# Tuning an antibody Fv against the cold shock-like protein CspA

The target is CspA from Legionellaceae: MQTGTVIRFNKIKGYGFISENSTGKEIFVHFSNVQSEGYKELKEGQRVNYVLKQGERGEFATQVSIIL

The starting Fv is: VH: QVQLQESGPGLVKPSETLSLTCTVSGGSISDRRYDWGWIRQPPGKGLEWIGSILGYGFTVYNPSLKSRVTISVDTSKNQFSLKMNSMTAADTAVYYCARMEEEIIRPGGSDSYIFIDYWGQGTLVTVSS VL: QSALTQPPSVSGAPGQRVAISCTGSSANISDDNPVHWYQQLPRTAPKLLIYGGSKRASGVPDRFSGSQSGTSASLVITGLQPEDEADYFCQSPDSITRSDVFGTGTKVTVL

The site combines an aromatic face on the target's strands (Tyr15, Phe28, His30) with a basic stretch from Arg8 to Lys13 and loops carrying Tyr39, Glu44 and Arg57. The heavy chain (HC) covers the aromatic face and reaches along the basic stretch, while the light chain (LC) meets Lys11, Ile12, Lys13 and Tyr39.

Binder residues always carry HC or LC, and unprefixed residues belong to the target. Numbering is sequential along each chain. All structures and changes in binding here are predicted, not measured. Each variant is built on the current lead, initially the starting Fv, and ranked against it.

## The Tyr15 face and its basic neighbours

HC D35E/L54K ranks worse than the starting Fv. Originally, HC Asp35 in CDR-H1 hydrogen-bonds to Tyr15 and rests against it, while HC Leu54 in CDR-H2 lies against Tyr15 and Phe28. The variant cannot be placed reliably, so its contacts are unknown. A charged lysine may sit poorly among these rings, but the pair alone cannot assign blame.

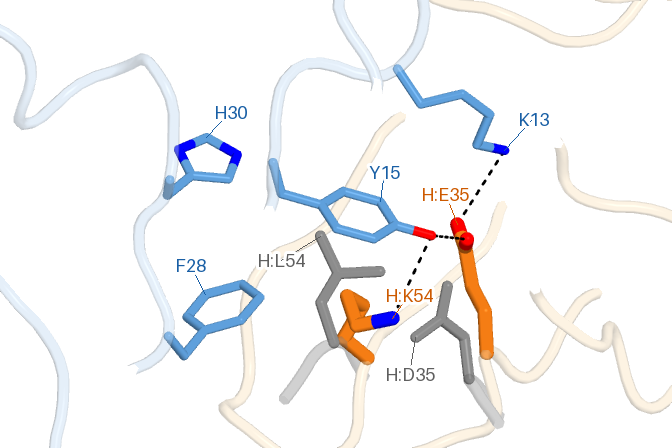
HC D35E/L54K near Lys13, Tyr15, Phe28 and His30, with old side chains gray, new ones orange and target residues blue. The close-ups each come from a single predicted structure, whose polar contacts are dashed; the text goes by what most predictions agree on, which may be fewer bonds.

HC D35E by itself ranks about level. The longer acid keeps both interactions with Tyr15 and reaches Lys13 for a salt bridge, with no net benefit. That points to HC L54K as the likely problem in the pair. HC Asp35 stays.

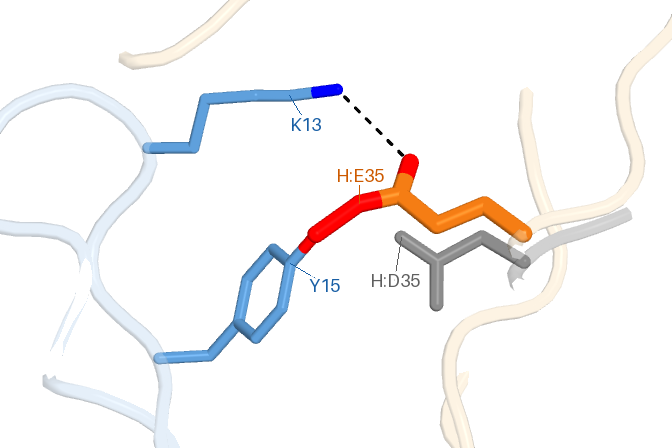
HC D35E beside Lys13 and Tyr15.

With LC R98I, the design ranks far worse. LC Arg98 in CDR-L3 hydrogen-bonds to Tyr39 and the backbones of Lys11 and Lys40, and lies along Lys13, Gly14, Phe31 and Tyr39. The variant's binding mode is uncertain, but isoleucine has neither the reach nor the hydrogen-bond donors to replace that network.

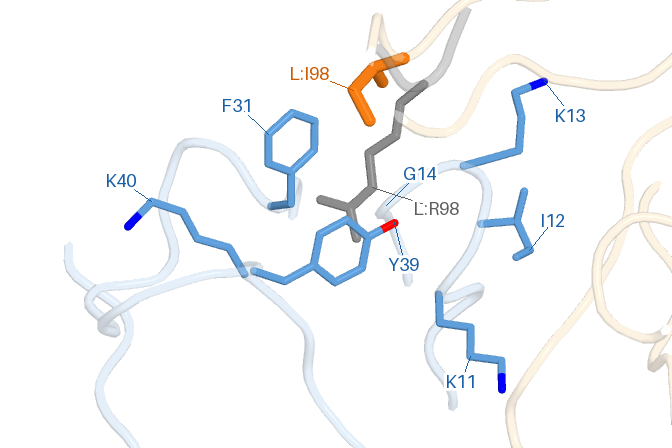
LC R98I laid onto the earlier design's pose, among Lys11, Lys13, Phe31, Tyr39 and Lys40.

HC L54Y ranks worse. A tyrosine might stack with Tyr15 and Phe28, where the leucine sits, yet no dependable complex emerges. The space may be too tight for a rigid ring.

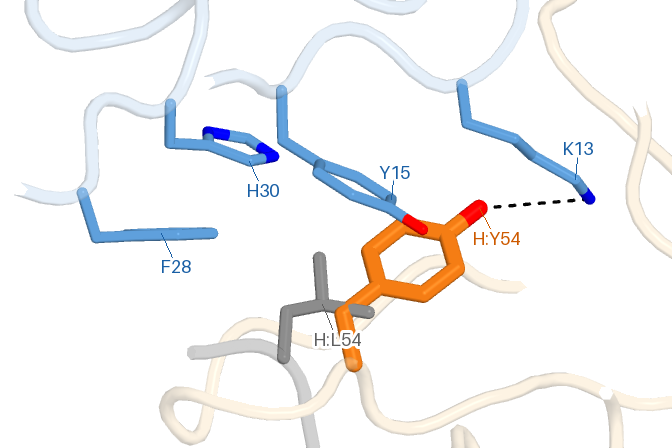
HC L54Y with Lys13, Tyr15, Phe28 and His30.

HC E102L also lowers the ranking. HC Glu102 in CDR-H3 forms a salt bridge with Arg8, which leucine cannot do. The variant's placement is unresolved, so the missing charge is a plausible cause rather than an observed one.

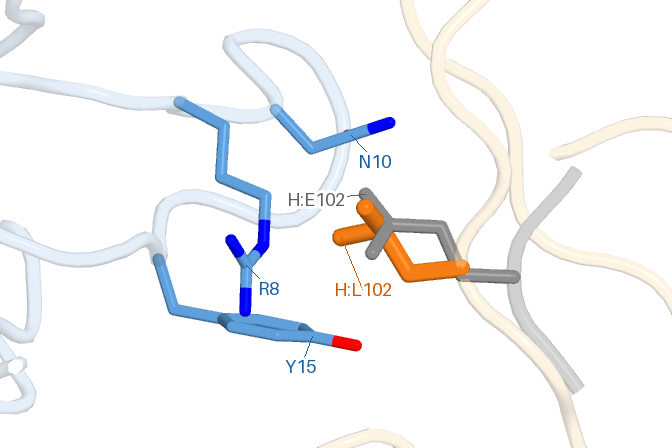
HC E102L near Arg8, Asn10 and Tyr15.

## Around CDR-H3, CDR-H2 and CDR-L3

HC G108S leaves the ranking essentially unchanged. The CDR-H3 glycine only grazes Glu44, and the serine finds no lasting partner. The neighbouring backbone hydrogen bond from HC Gly109 to Glu44 disappears at no apparent cost. The substitution is not kept.

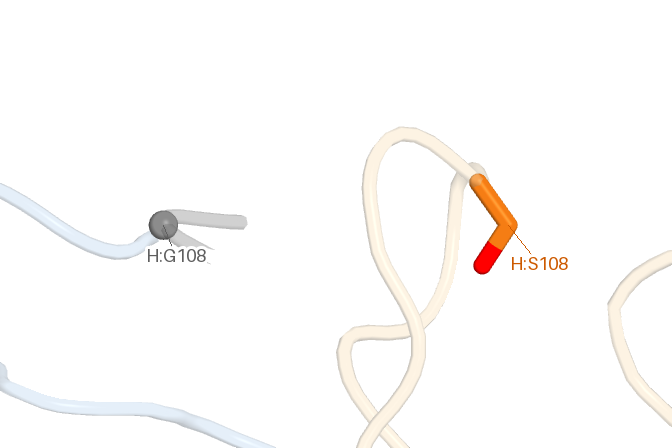
HC G108S, with the old binder laid onto the new pose and no target residue close enough to draw.

The pair HC G57Y/LC P93Y ranks worse. HC Gly57 hardly reaches Arg57, whereas the tyrosine lies against Phe28, Arg57 and Gly58. LC Tyr93 meets Ile12 and Lys13, just as the proline did. Elsewhere, HC Asp111 settles against Lys11, but LC Asp32 stops packing there, HC Asp35 stops packing on Tyr15, and HC Gly109 loses its bond to Glu44. Two new rings may shift the fit, though neither can be blamed individually.

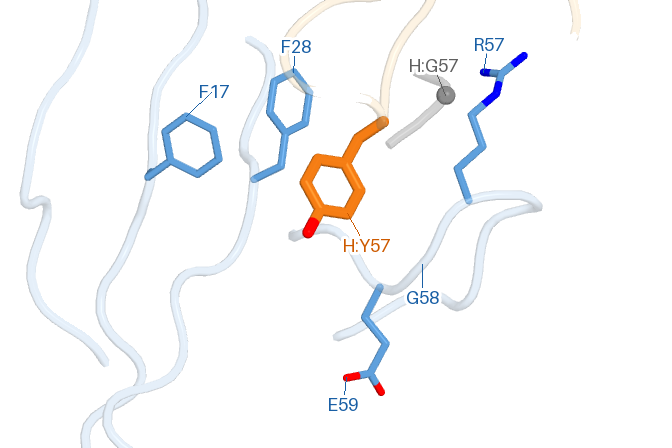
HC G57Y with Phe17, Phe28, Arg57 and Gly58.

HC D111G ranks about the same as the current lead. It removes a CDR-H3 salt bridge to Lys11, and HC Asp35 packs less against Tyr15. In exchange, HC Tyr56 reaches Phe17 and the HC Gly108 backbone bonds to Glu44. These gains may offset the losses, or the bridge may be worth little when LC Asp32 also pairs with Lys11. The aspartate stays.

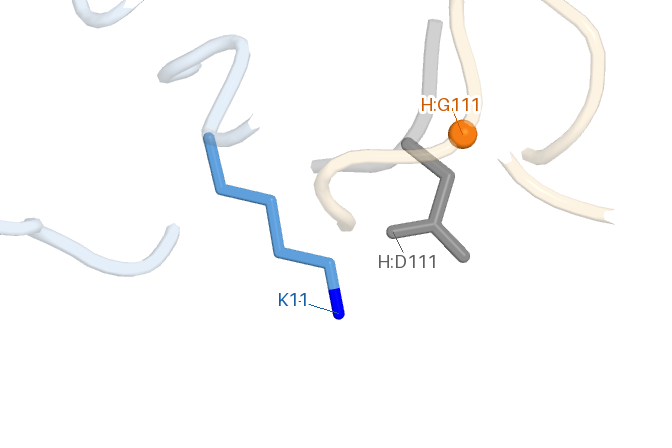
HC D111G beside Lys11.

HC L54F ranks worse. As with tyrosine, replacing the leucine against Tyr15 and Phe28 leaves the docking uncertain. Phenylalanine has no hydroxyl, so the ring's bulk or shape is the likelier shared problem.

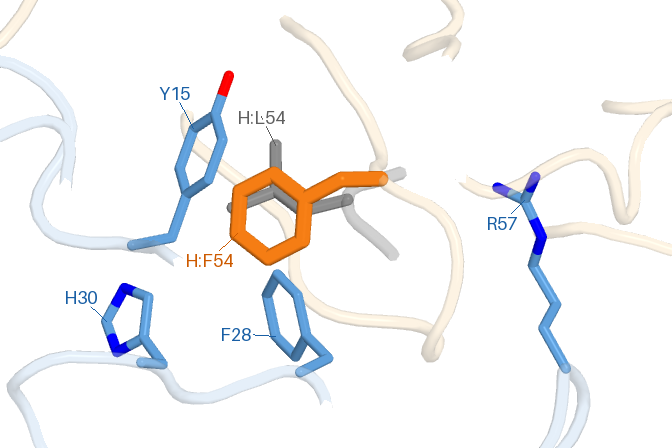
HC L54F among Tyr15, Phe28, His30 and Arg57.

For HC F58Y, the ranking holds steady. The CDR-H2 ring still meets Phe28, His30 and Phe60, its new hydroxyl bonds to Ser32, and the HC Gly55 backbone bonds to Arg57. However, the HC Glu102 bridge to Arg8, the HC Gly109 bond to Glu44 and the HC Asp35 packing on Tyr15 all drop out. The trade appears even, and the tyrosine is not adopted.

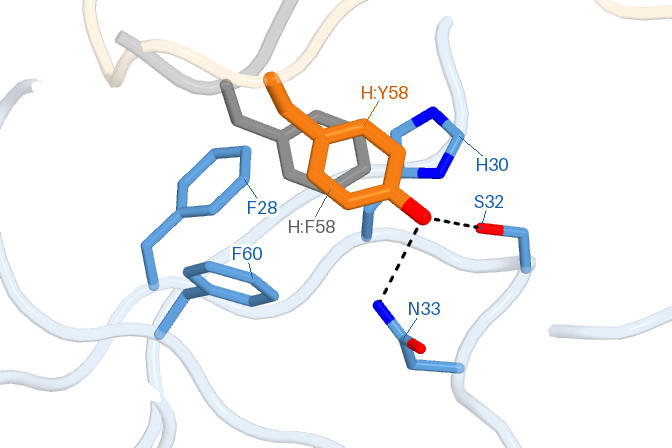
HC F58Y with Phe28, His30, Ser32 and Phe60.

HC I114Q is another tie. The CDR-H3 isoleucine rests on Lys13 and Tyr15, and glutamine hydrogen-bonds to both instead. HC Asp35 again loses its packing on Tyr15, and HC Gly109 its bond to Glu44. Polar and nonpolar contacts seem to serve about equally here, and the starting Fv remains the current lead.

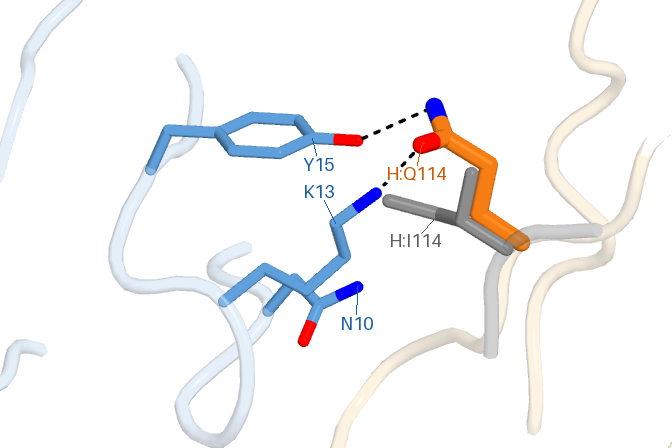
HC I114Q near Asn10, Lys13 and Tyr15.

## CDR-H2 and the Phe28 patch

HC G57E ranks better and becomes the current lead. Where glycine offered almost nothing, glutamate lies against Phe28 and Gly58, and its backbone hydrogen-bonds to Arg57. The HC Tyr56 backbone also bonds to Arg57, and HC Arg32 to the backbone of Glu26. No salt bridge to Arg57 appears, so the gain may come from a better-seated loop. Tyrosine touched Phe28 too in the earlier pair, but brought none of these hydrogen bonds.

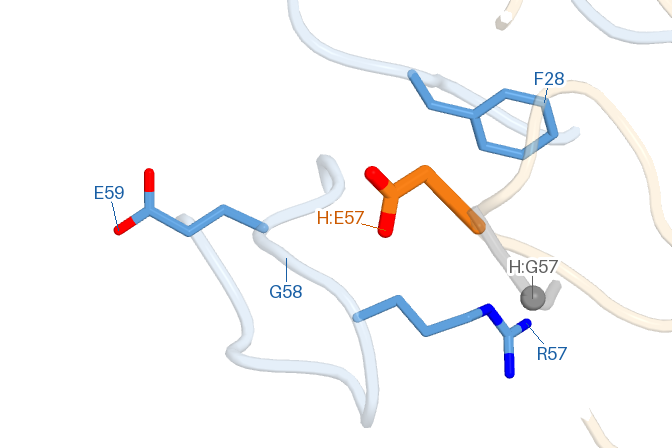
HC G57E with Phe28, Arg57, Gly58 and Glu59.

On this background, HC L54Y ranks far worse. Once more, exchanging the leucine that meets Tyr15 and Phe28 gives no trustworthy arrangement of the complex. The nearby HC Glu57 evidently does nothing to accommodate the ring.

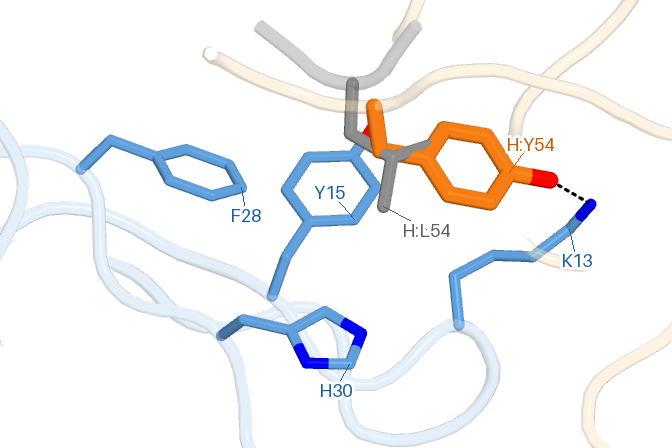
HC L54Y on the HC Glu57 background, near Tyr15, Phe28 and His30.

HC F58M/E103I ranks better, and both substitutions carry forward. Methionine keeps the contacts with Phe28 and His30 but gives up Phe60, and HC Val60 leaves His30. HC position 103 in CDR-H3 has no persistent target contact as either residue. A flexible methionine might fit the rings more comfortably, or isoleucine might shape CDR-H3, but the contacts explain neither the gain nor which substitution supplies it.

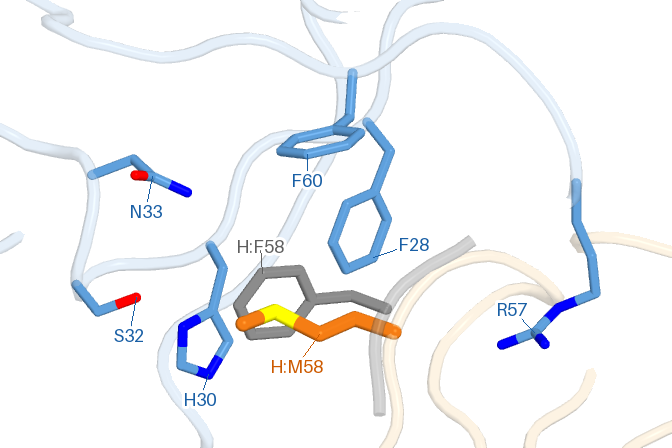
HC F58M with Phe28, His30, Ser32 and Phe60.

## The light chain at Ile12

LC N33F ranks far worse than the current lead. In CDR-L1, phenylalanine touches Ile12 just as asparagine did. HC Glu102 gains packing and a hydrogen bond with Asn10, but HC Leu54 leaves Phe28, HC Arg32 loses its bond to Glu26, and HC Glu57 loses its bond to Arg57. Such distant changes suggest that the larger side chain tilts the whole Fv.

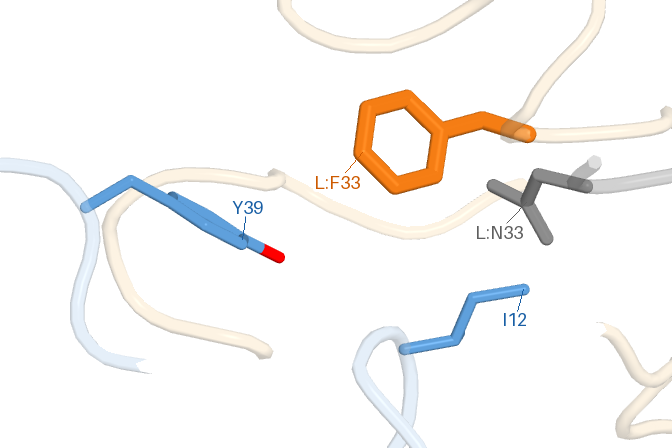
LC N33F near Ile12 and Tyr39.

LC S95F ranks worse. The CDR-L3 serine touches Ile12 and bonds to Tyr39 through its backbone. Phenylalanine keeps both interactions and adds packing on Tyr39, while HC Thr59 gains a hydrogen bond to Arg57. The contacts do not account for the drop, and the serine stays.

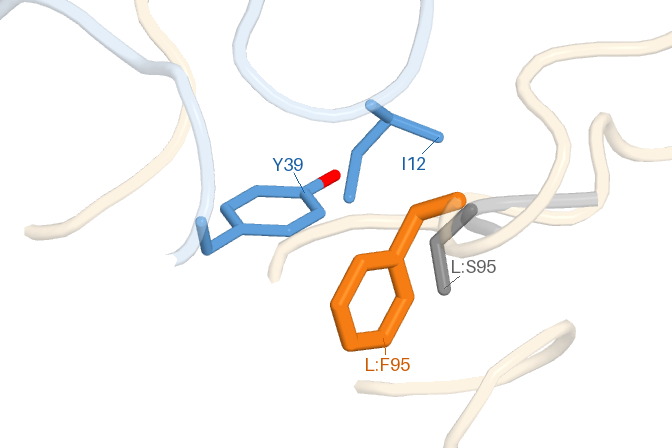
LC S95F beside Ile12 and Tyr39.

## The tip of CDR-H3

HC P107K ranks better and is taken into the current lead. Neither proline nor lysine holds a contact with the target. However, HC Glu102 now packs against Arg8, and HC Ser110 rests on Lys11 and bonds to its backbone, while LC Asp32 loses its packing there. The effect is probably indirect: removing proline's constraint may let the loop settle along the basic stretch.

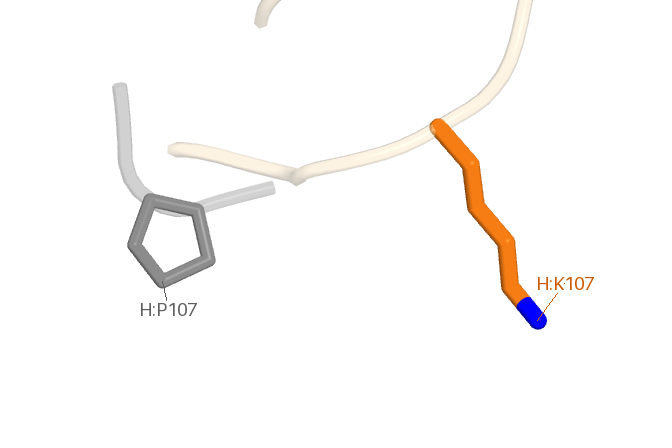
HC P107K, with the old binder laid onto the new pose and no target residue within drawing range.

HC G109W ranks worse and is dropped. The glycine only brushes Lys11, Glu41 and Lys43, and tryptophan gains a bond to Glu44 through its backbone rather than its ring. LC Asp32 packs on Lys11 again, but HC Glu102 and HC Ile104 lose their packing on Arg8, and HC Ser110 loses its bond to Lys11. The bulky residue seems to undo much of the loop arrangement that came with HC Lys107.

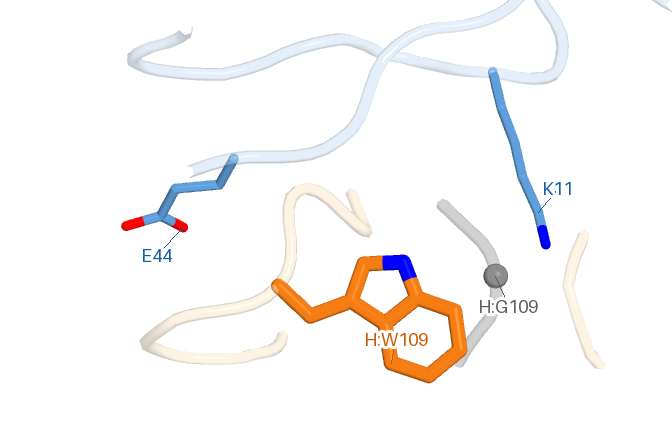
HC G109W near Lys11 and Glu44, with the old binder laid onto the new pose.

## What CspA wants from a binder

The best design carries HC G57E/F58M/E103I/P107K and ranks far better than the starting Fv, with a confidently predicted interface.

Its sequence is: VH: QVQLQESGPGLVKPSETLSLTCTVSGGSISDRRYDWGWIRQPPGKGLEWIGSILGYEMTVYNPSLKSRVTISVDTSKNQFSLKMNSMTAADTAVYYCARMEEIIIRKGGSDSYIFIDYWGQGTLVTVSS VL: QSALTQPPSVSGAPGQRVAISCTGSSANISDDNPVHWYQQLPRTAPKLLIYGGSKRASGVPDRFSGSQSGTSASLVITGLQPEDEADYFCQSPDSITRSDVFGTGTKVTVL

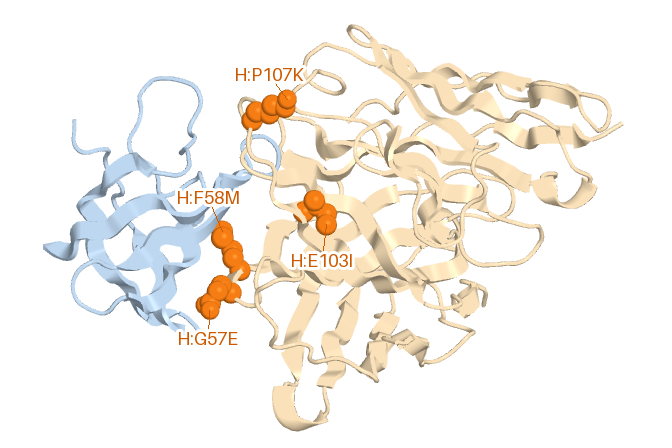
The final complex, with the target pale blue, the binder pale orange and side chains that differ from the start as orange spheres.

On the aromatic face, the predictions favor leucine at HC 54 against Tyr15 and Phe28, and glutamate at HC 57 beside Phe28. Methionine at HC 58 covers Phe28 and His30, though its benefit is established only together with HC Ile103. Tyr15 accepts either acid at HC 35, and isoleucine or glutamine at HC 114.

Along the basic stretch, they favor a long hydrogen-bond donor, LC Arg98, reaching Tyr39 and the surrounding target backbone, and an acid, HC Glu102, facing Arg8. LC Asp32 and LC Asp100 pair with Lys11 and Lys13 but are untested. HC Asp111 is dispensable in the starting Fv, yet in the final model it engages Arg8, Phe9, Lys43 and Glu44, so that tolerance may no longer hold. At the CDR-H3 tip, lysine is preferred over proline at HC 107, and glycine over tryptophan at HC 109.

The main thing to avoid is added aromatic bulk at HC 54, HC 109, LC 33 and LC 95, along with nonpolar replacements for LC Arg98 or HC Glu102. An extra contact often brings no predicted gain, and the favored designs appear to seat the HC loops well while leaving those anchors in place.